# Reading a nanobody interface on a bacterial acylphosphatase

## The target and its site

The target is a bacterial acylphosphatase, a small enzyme that hydrolyses acyl phosphates; the chain used here may be one domain of a larger protein.

Target sequence: MTIATKITVHGKVQGVFYRASAQKKAQDLGIVGWIQNLVEGTVEIFAQGSEAALIEFKAWCIEGPPQAKVSDLTSHEAETNPSLTSFQILNG

The binder is a nanobody, a single antibody domain that reaches its target mainly through three loops, CDR1 to CDR3.

Starting nanobody: DVQLVESGGGVVQPGGSLRLSCVASGYTVSLLLIGWYRQAPGKEREKVAHIIPTGRISYADSAKGRFTISRDESKNTVYLQMNSLRPEDTAAYYCRAFNFDNDKIYWGQGTLVTVSS

Both chains are numbered sequentially. The site on the target combines a helix (A52, I55, E56, K58, A59, I62, E63), a strand (D72 to S75) and K69 in a loop. It offers greasy patches between acids and lysines. In the starting model, the binder's L33 rests on A59, I52 lies against E56, and R56 and R96 form salt bridges with E56 and E63. F98 and I105 cover I62, F100 covers I55 and K58, and D103 reaches K58 and the strand. Framework residues Y37 and E44 contact E63 and K69.

All structures and outcomes here are computed, by modelling each complex and judging its interface; none is measured. "The parent sequence" always means the best design so far.

## CDR2 and CDR3 against helix and strand

The first variant is R56F + D103I. In the parent sequence, R56 packs on target E56 and forms a salt bridge with it. D103 forms a salt bridge with K58, packs on L73 and T74, and hydrogen-bonds to S75, side chain and backbone. If we need a binder at least as good as the parent, does this variant qualify? No, it is predicted to fall far short. The model finds no reliable placement for it, so there are no new contacts to read. A likely reason is that both mutations swap a charged partner for a greasy side chain. The parent stays.

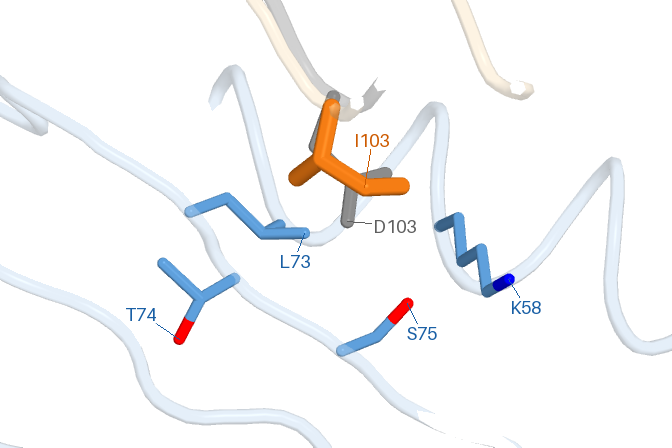
Close-up of D103I near target residues K58, L73, T74 and S75, with the old side chain in gray, the new one in orange and the target in blue. Each close-up shows one of several predicted models, with close polar atoms joined by dashes; the discussion ignores those that don't recur across predictions.

Now take R56E + D103S, which alters the same two salt-bridging residues. How would it change the interaction with the target? It is predicted to weaken it greatly. Again the modelled binder does not settle in one place. The binder's new E56 would bring a negative charge towards the target's own E56, and S103 has no charge to offer K58; either could plausibly hurt. The parent is unchanged.

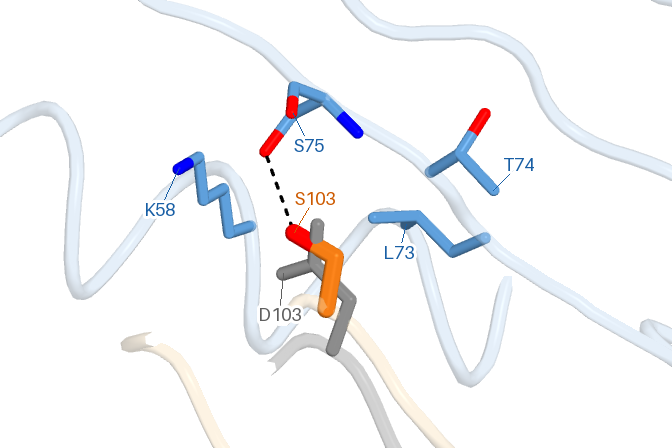
Close-up of D103S near target residues K58, L73, T74 and S75.

R96 forms a salt bridge with target E63, while I105 packs on I62. Following R96L + I105V, how does the binder compare with the parent sequence? It is predicted to bind much worse, and its position on the target is too uncertain to interpret. Leucine cannot pair with E63, whereas valine is only a little smaller than isoleucine, so the lost charge is the likelier suspect, though the pair does not prove it. The parent is retained.

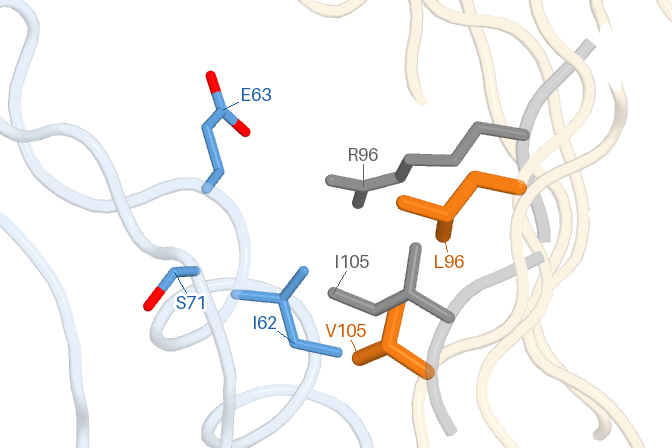
Close-up of R96L and I105V near target residues I62, E63 and S71.

## The helix from I55 to E63

P53 makes only slight contact with I55, and F100 packs on I55 and K58. Does P53W + F100K match or beat the parent sequence? No, it is predicted to fall short, by a plain margin. W53 does pack on I55 and A59, F98 reaches K58, and K47 forms a salt bridge with E63. Against that, K100 hardly meets I55 or K58, I52 and R56 no longer pack on target E56, and R96 loses its salt bridge. One plausible factor is that lysine at 100 places a positive charge near K58. The parent carries on.

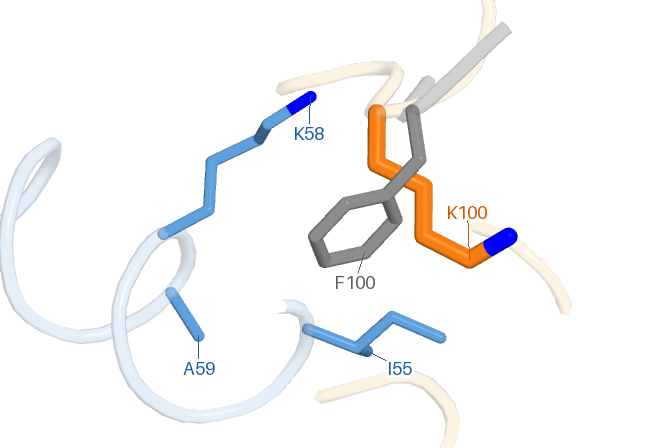
Close-up of F100K near target residues I55, K58 and A59.

Suppose position 100 becomes acidic instead and 103 aromatic: F100E + D103F. The residues replaced are the ring over I55 and K58 and the acid that engages K58 and the strand. What would this do to the interaction? It is predicted to weaken it severely, with no dependable arrangement of the complex. Glutamate could in principle attract K58, but the variant gives up the aromatic surface at 100 and the charge at 103, which may cost more. The parent holds.

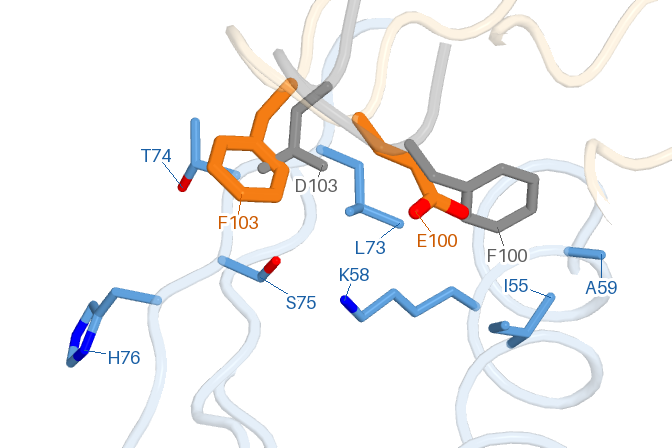
Close-up of F100E and D103F near target residues I55, K58, A59, L73, T74, S75 and H76.

L33 packs on A59, and P53 lightly touches I55. With L33W + P53F, how does the binder compare with the parent sequence? It is predicted to bind far worse, and the model cannot place it convincingly. Both new side chains are larger and aromatic, so crowding is a reasonable guess, but without a trustworthy structure it remains one. The parent is kept.

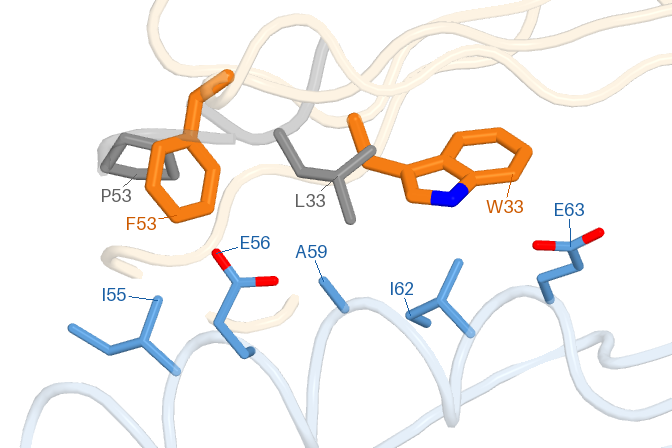
Close-up of L33W and P53F near target residues I55, E56, A59, I62 and E63.

I52 packs on target E56, and T54 hydrogen-bonds to the same acid. Can I52K + T54H equal the parent sequence? No, it is predicted to be worse, though not drastically. K52 gains a salt bridge with E56 and packs on A59, while H54 makes no lasting contact. The extra salt bridge may add little because R56 already pairs with that acid, and the hydrogen bond from T54 is gone. The parent remains.

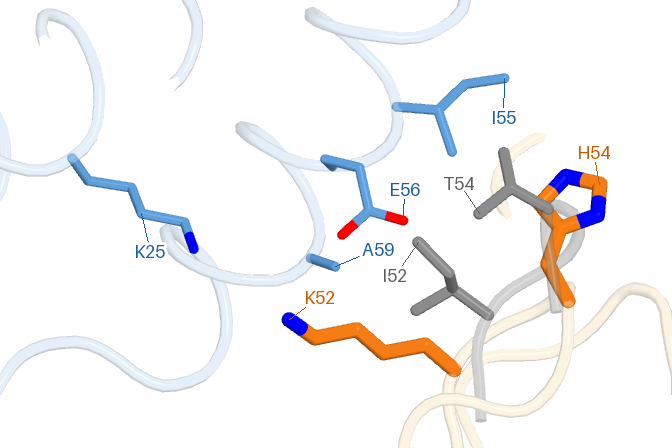
Close-up of I52K and T54H near target residues K25, I55, E56 and A59.

S58 has no lasting contact with the target; F100 packs on I55 and K58. How would S58N + F100Y change the interaction? It is predicted to strengthen it by a large margin. Y100 keeps the packing and adds a hydrogen bond to the backbone of I55. Nearby, I52 now packs on I55 and F98 on K58, while I105 no longer packs on I62. Tyrosine retains the aromatic ring and adds a polar hydroxyl, a likely source of the gain, although N58, still without contact, cannot be ruled out. Both mutations enter the parent sequence.

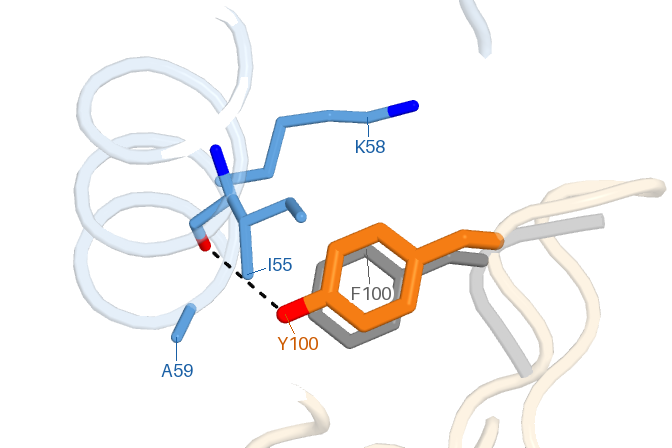
Close-up of F100Y near target residues I55, K58 and A59.

## Salt bridges at 56, 96 and 103

The new parent still has R96 paired with E63, and D103 engaging K58, L73, T74 and S75. Following R96K + D103H, how well does the binder hold its target? It is predicted to do much worse than the parent. K96 makes only faint contact with I62 and E63. H103 keeps its hydrogen bonds to S75 and packs on T74 and S75, but loses K58 and L73; F98 shifts from K58 to L73. The loss of two salt bridges is the likely reason. Neither mutation is adopted.

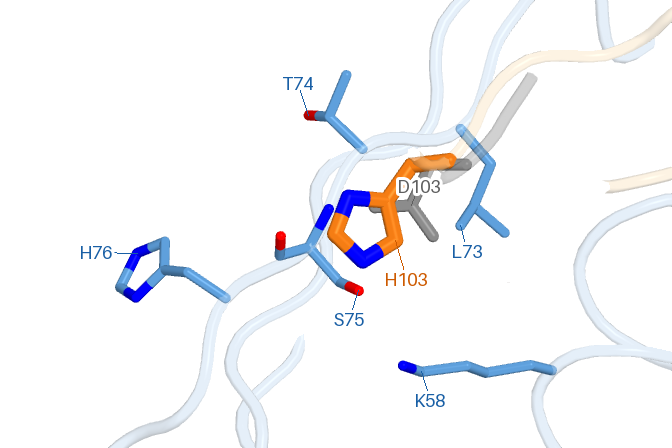
Close-up of D103H near target residues K58, L73, T74, S75 and H76.

L31 does not touch the target in any lasting way, while R56 packs on and forms a salt bridge with target E56. Is L31S + R56K at least a match for the parent sequence? Yes, and it is predicted to surpass it plainly. K56 makes the same contacts as R56, and S31, like L31, makes none. The contacts therefore do not explain the gain; they show only that lysine can fill arginine's role here. Both mutations join the parent sequence.

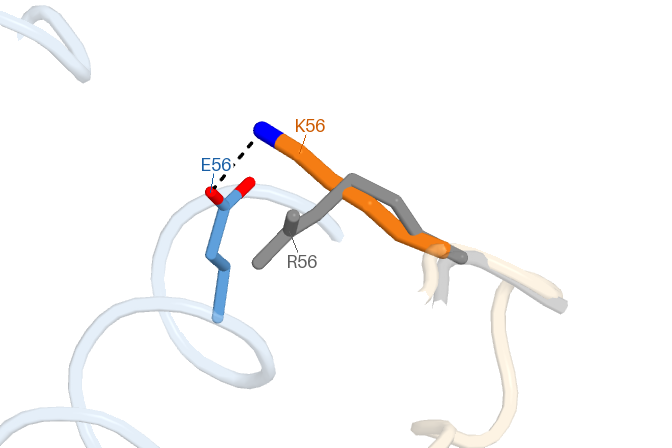
Close-up of R56K near target residue E56.

In this updated parent, P53 packs on I55 and K56 holds target E56. What would P53L + K56H do to the interaction? It is predicted to weaken it greatly. L53 still packs on I55, and H56 packs on and hydrogen-bonds to E56, but without the salt bridge. I52 lets go of I55 and T54 of A52, while I105 gains I62. Histidine is usually less positively charged than lysine, which may explain part of the loss. The parent stands.

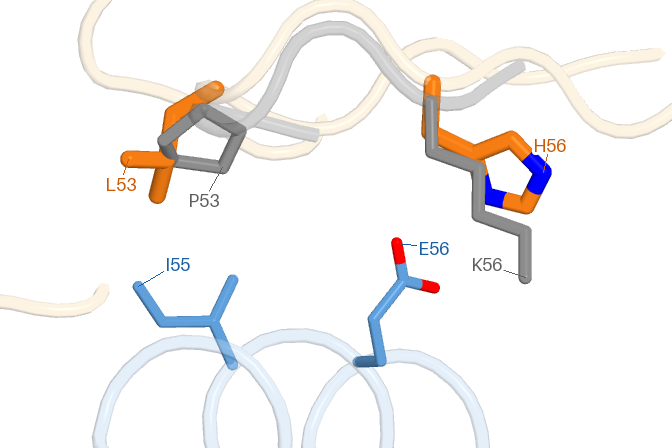
Close-up of P53L and K56H near target residues I55 and E56.

K56 and Y100 are replaced together in K56G + Y100Q. The first holds target E56; the second packs on I55 and K58 and hydrogen-bonds to the backbone of I55. How does the result compare with the parent sequence? It is predicted to bind far worse. G56 touches nothing, and I52, P53 and T54 lose their packing on I55 or A52. Q100 keeps the hydrogen bond to I55 and the packing on K58, and its backbone bonds to K58, but it no longer packs on I55. I105 regains I62. Glycine has no side chain to meet the acid and glutamine has no ring, so either change may contribute. The parent persists.

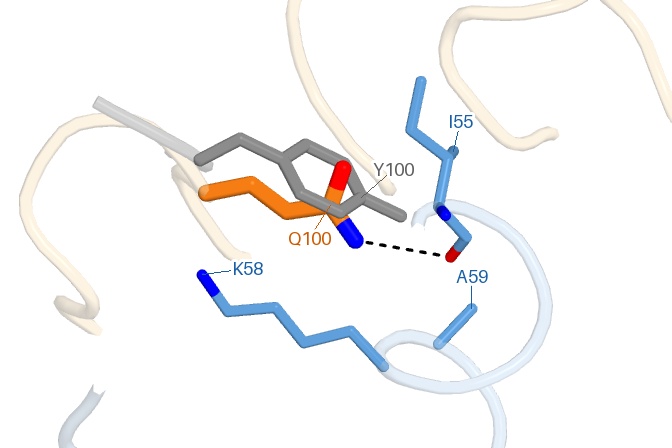
Close-up of Y100Q near target residues I55, K58 and A59.

Next comes R96Y + D103R, which replaces the partner of E63 and the partner of K58. Does it reach the parent's standard? No, it is predicted to miss it by a wide margin. Y96 finds no stable contact. R103 keeps only S75, through packing and a backbone-directed hydrogen bond. K47 picks up a salt bridge with E63, but Y37 loses that residue and F98 loses K58. Arginine near K58 sets like charges together, a probable handicap. The parent does not change.

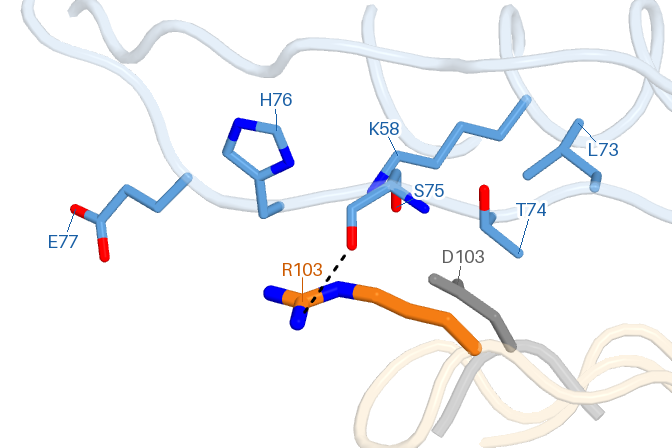
Close-up of D103R near target residues K58, L73, T74, S75, H76 and E77.

## The CDR3 contacts and their CDR2 neighbours

F98 packs on K58, I62 and L73, beside the many contacts of D103. How would F98I + D103G alter the interaction? It is predicted to become much weaker, with no interface clear enough to describe. Isoleucine is greasy but lacks a ring, and glycine removes the acidic side chain altogether; the second loss looks more drastic, but the variant cannot separate them. The parent is untouched.

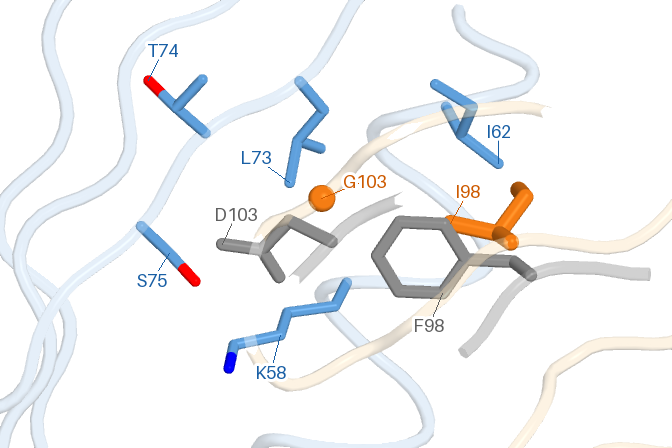
Close-up of F98I and D103G near target residues K58, I62, L73, T74 and S75.

What if the two aromatic residues change together, as F98Y + Y100R? F98 covers K58, I62 and L73, and Y100 covers I55 and K58 while hydrogen-bonding to the backbone of I55. Compared with the parent sequence, the variant is predicted to bind far worse, and its modelled position is unreliable. Tyrosine is a modest change from phenylalanine, whereas arginine brings a positive charge towards K58, so the second mutation is the more suspect. The parent stays in place.

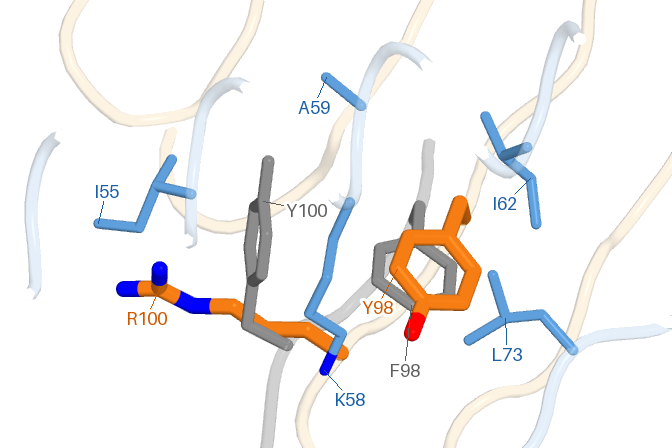
Close-up of F98Y and Y100R near target residues I55, K58, A59, I62 and L73.

R96E + D103I reverses the charge facing E63 and removes the charge facing K58. Would this variant be as good as the parent sequence? No, the prediction puts it far below. No firm contacts can be read from the model. Glutamate opposite E63 should repel, and isoleucine cannot pair with K58, so both changes work against the local charges. Neither is carried forward.

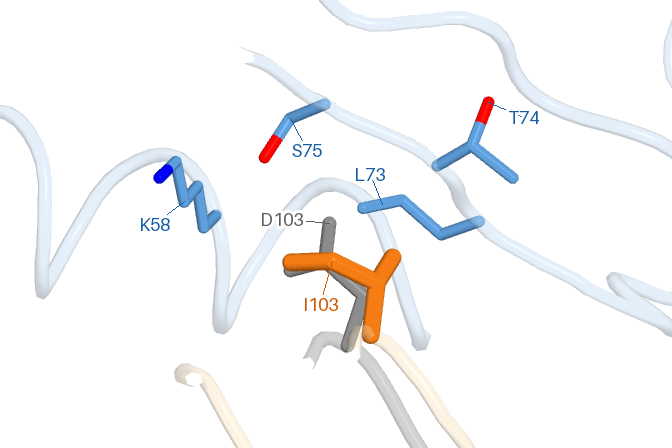
Close-up of D103I near target residues K58, L73, T74 and S75.

I52 packs on I55 and target E56, and T54 packs on A52. What does I52H + T54P do to the interaction? It is predicted to weaken it strongly. H52 still packs on I55 and E56 and adds A59, but P54 has no lasting contact and F98 loses K58. These modest shifts do not fully explain so large a drop; histidine's greater polarity beside I55 may contribute. The parent is preserved.

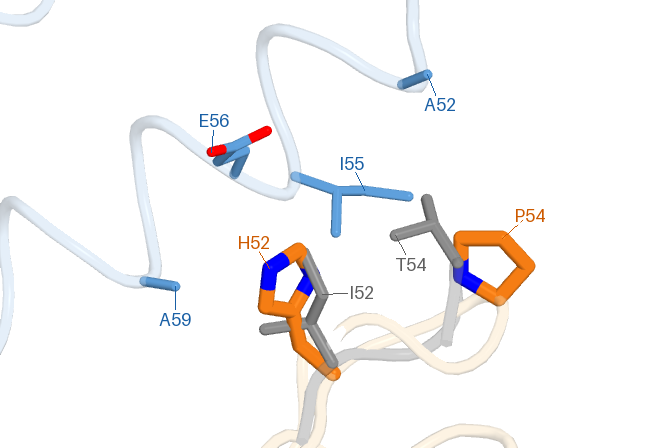
Close-up of I52H and T54P near target residues A52, I55, E56 and A59.

Finally, Y100F + I105L removes the tyrosine's hydroxyl while keeping its ring. Y100 packs on I55 and K58 and hydrogen-bonds to the backbone of I55; I105 only grazes I62. How does the variant compare with the parent sequence? It is predicted to bind much worse. F100 keeps the packing but not the hydrogen bond, L105 now packs on I62, and F98 loses K58. The missing hydroxyl is a plausible cause, though I105L may share the blame. The parent is therefore the overall best.

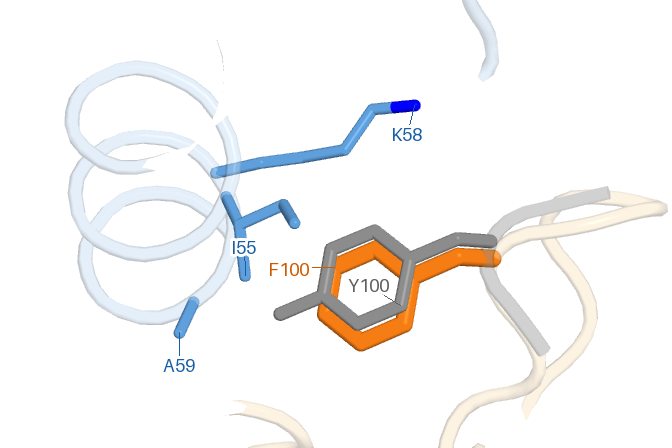
Close-up of Y100F near target residues I55, K58 and A59.

That best design carries L31S, R56K, S58N and F100Y, and is predicted to bind far better than the starting nanobody.

Best nanobody: DVQLVESGGGVVQPGGSLRLSCVASGYTVSSLLIGWYRQAPGKEREKVAHIIPTGKINYADSAKGRFTISRDESKNTVYLQMNSLRPEDTAAYYCRAFNYDNDKIYWGQGTLVTVSS

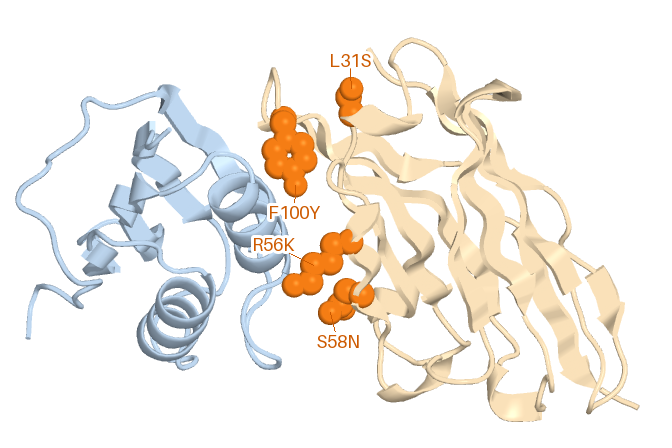
The whole final complex, with the target in pale blue, the binder in pale orange and the side chains that differ from the start as orange spheres.

## What this target wants from a binder

The predictions favor matching the site's charges. Position 56 wants a long, positive side chain for target E56: arginine and lysine both serve, while phenylalanine, glutamate, histidine and glycine all appear in losing variants. Position 96 seems to want arginine for E63, since even lysine fares badly in combination. Position 103 favors aspartate, which joins K58 to the strand; every replacement tried there accompanies a large predicted loss, always alongside another mutation.

Between these charges, the predictions favor an aromatic ring with a hydroxyl at 100, to cover I55 and K58 and bond to the backbone of I55. Phenylalanine at 98 suits K58, I62 and L73, and isoleucine at 52 suits I55 and E56. Small residues at 53 and 54 also seem worth keeping, as does leucine at 33, though paired mutations leave their individual weight uncertain. Framework Y37 and E44 contact E63 and K69 but are never varied.

Best avoided are positive charges at 100 or 103, near K58, and negative ones at 56 or 96, near the target's acids. Single added contacts are poor guides: several losing variants gain one. The benefits of S31 and N58, which touch nothing, remain unexplained.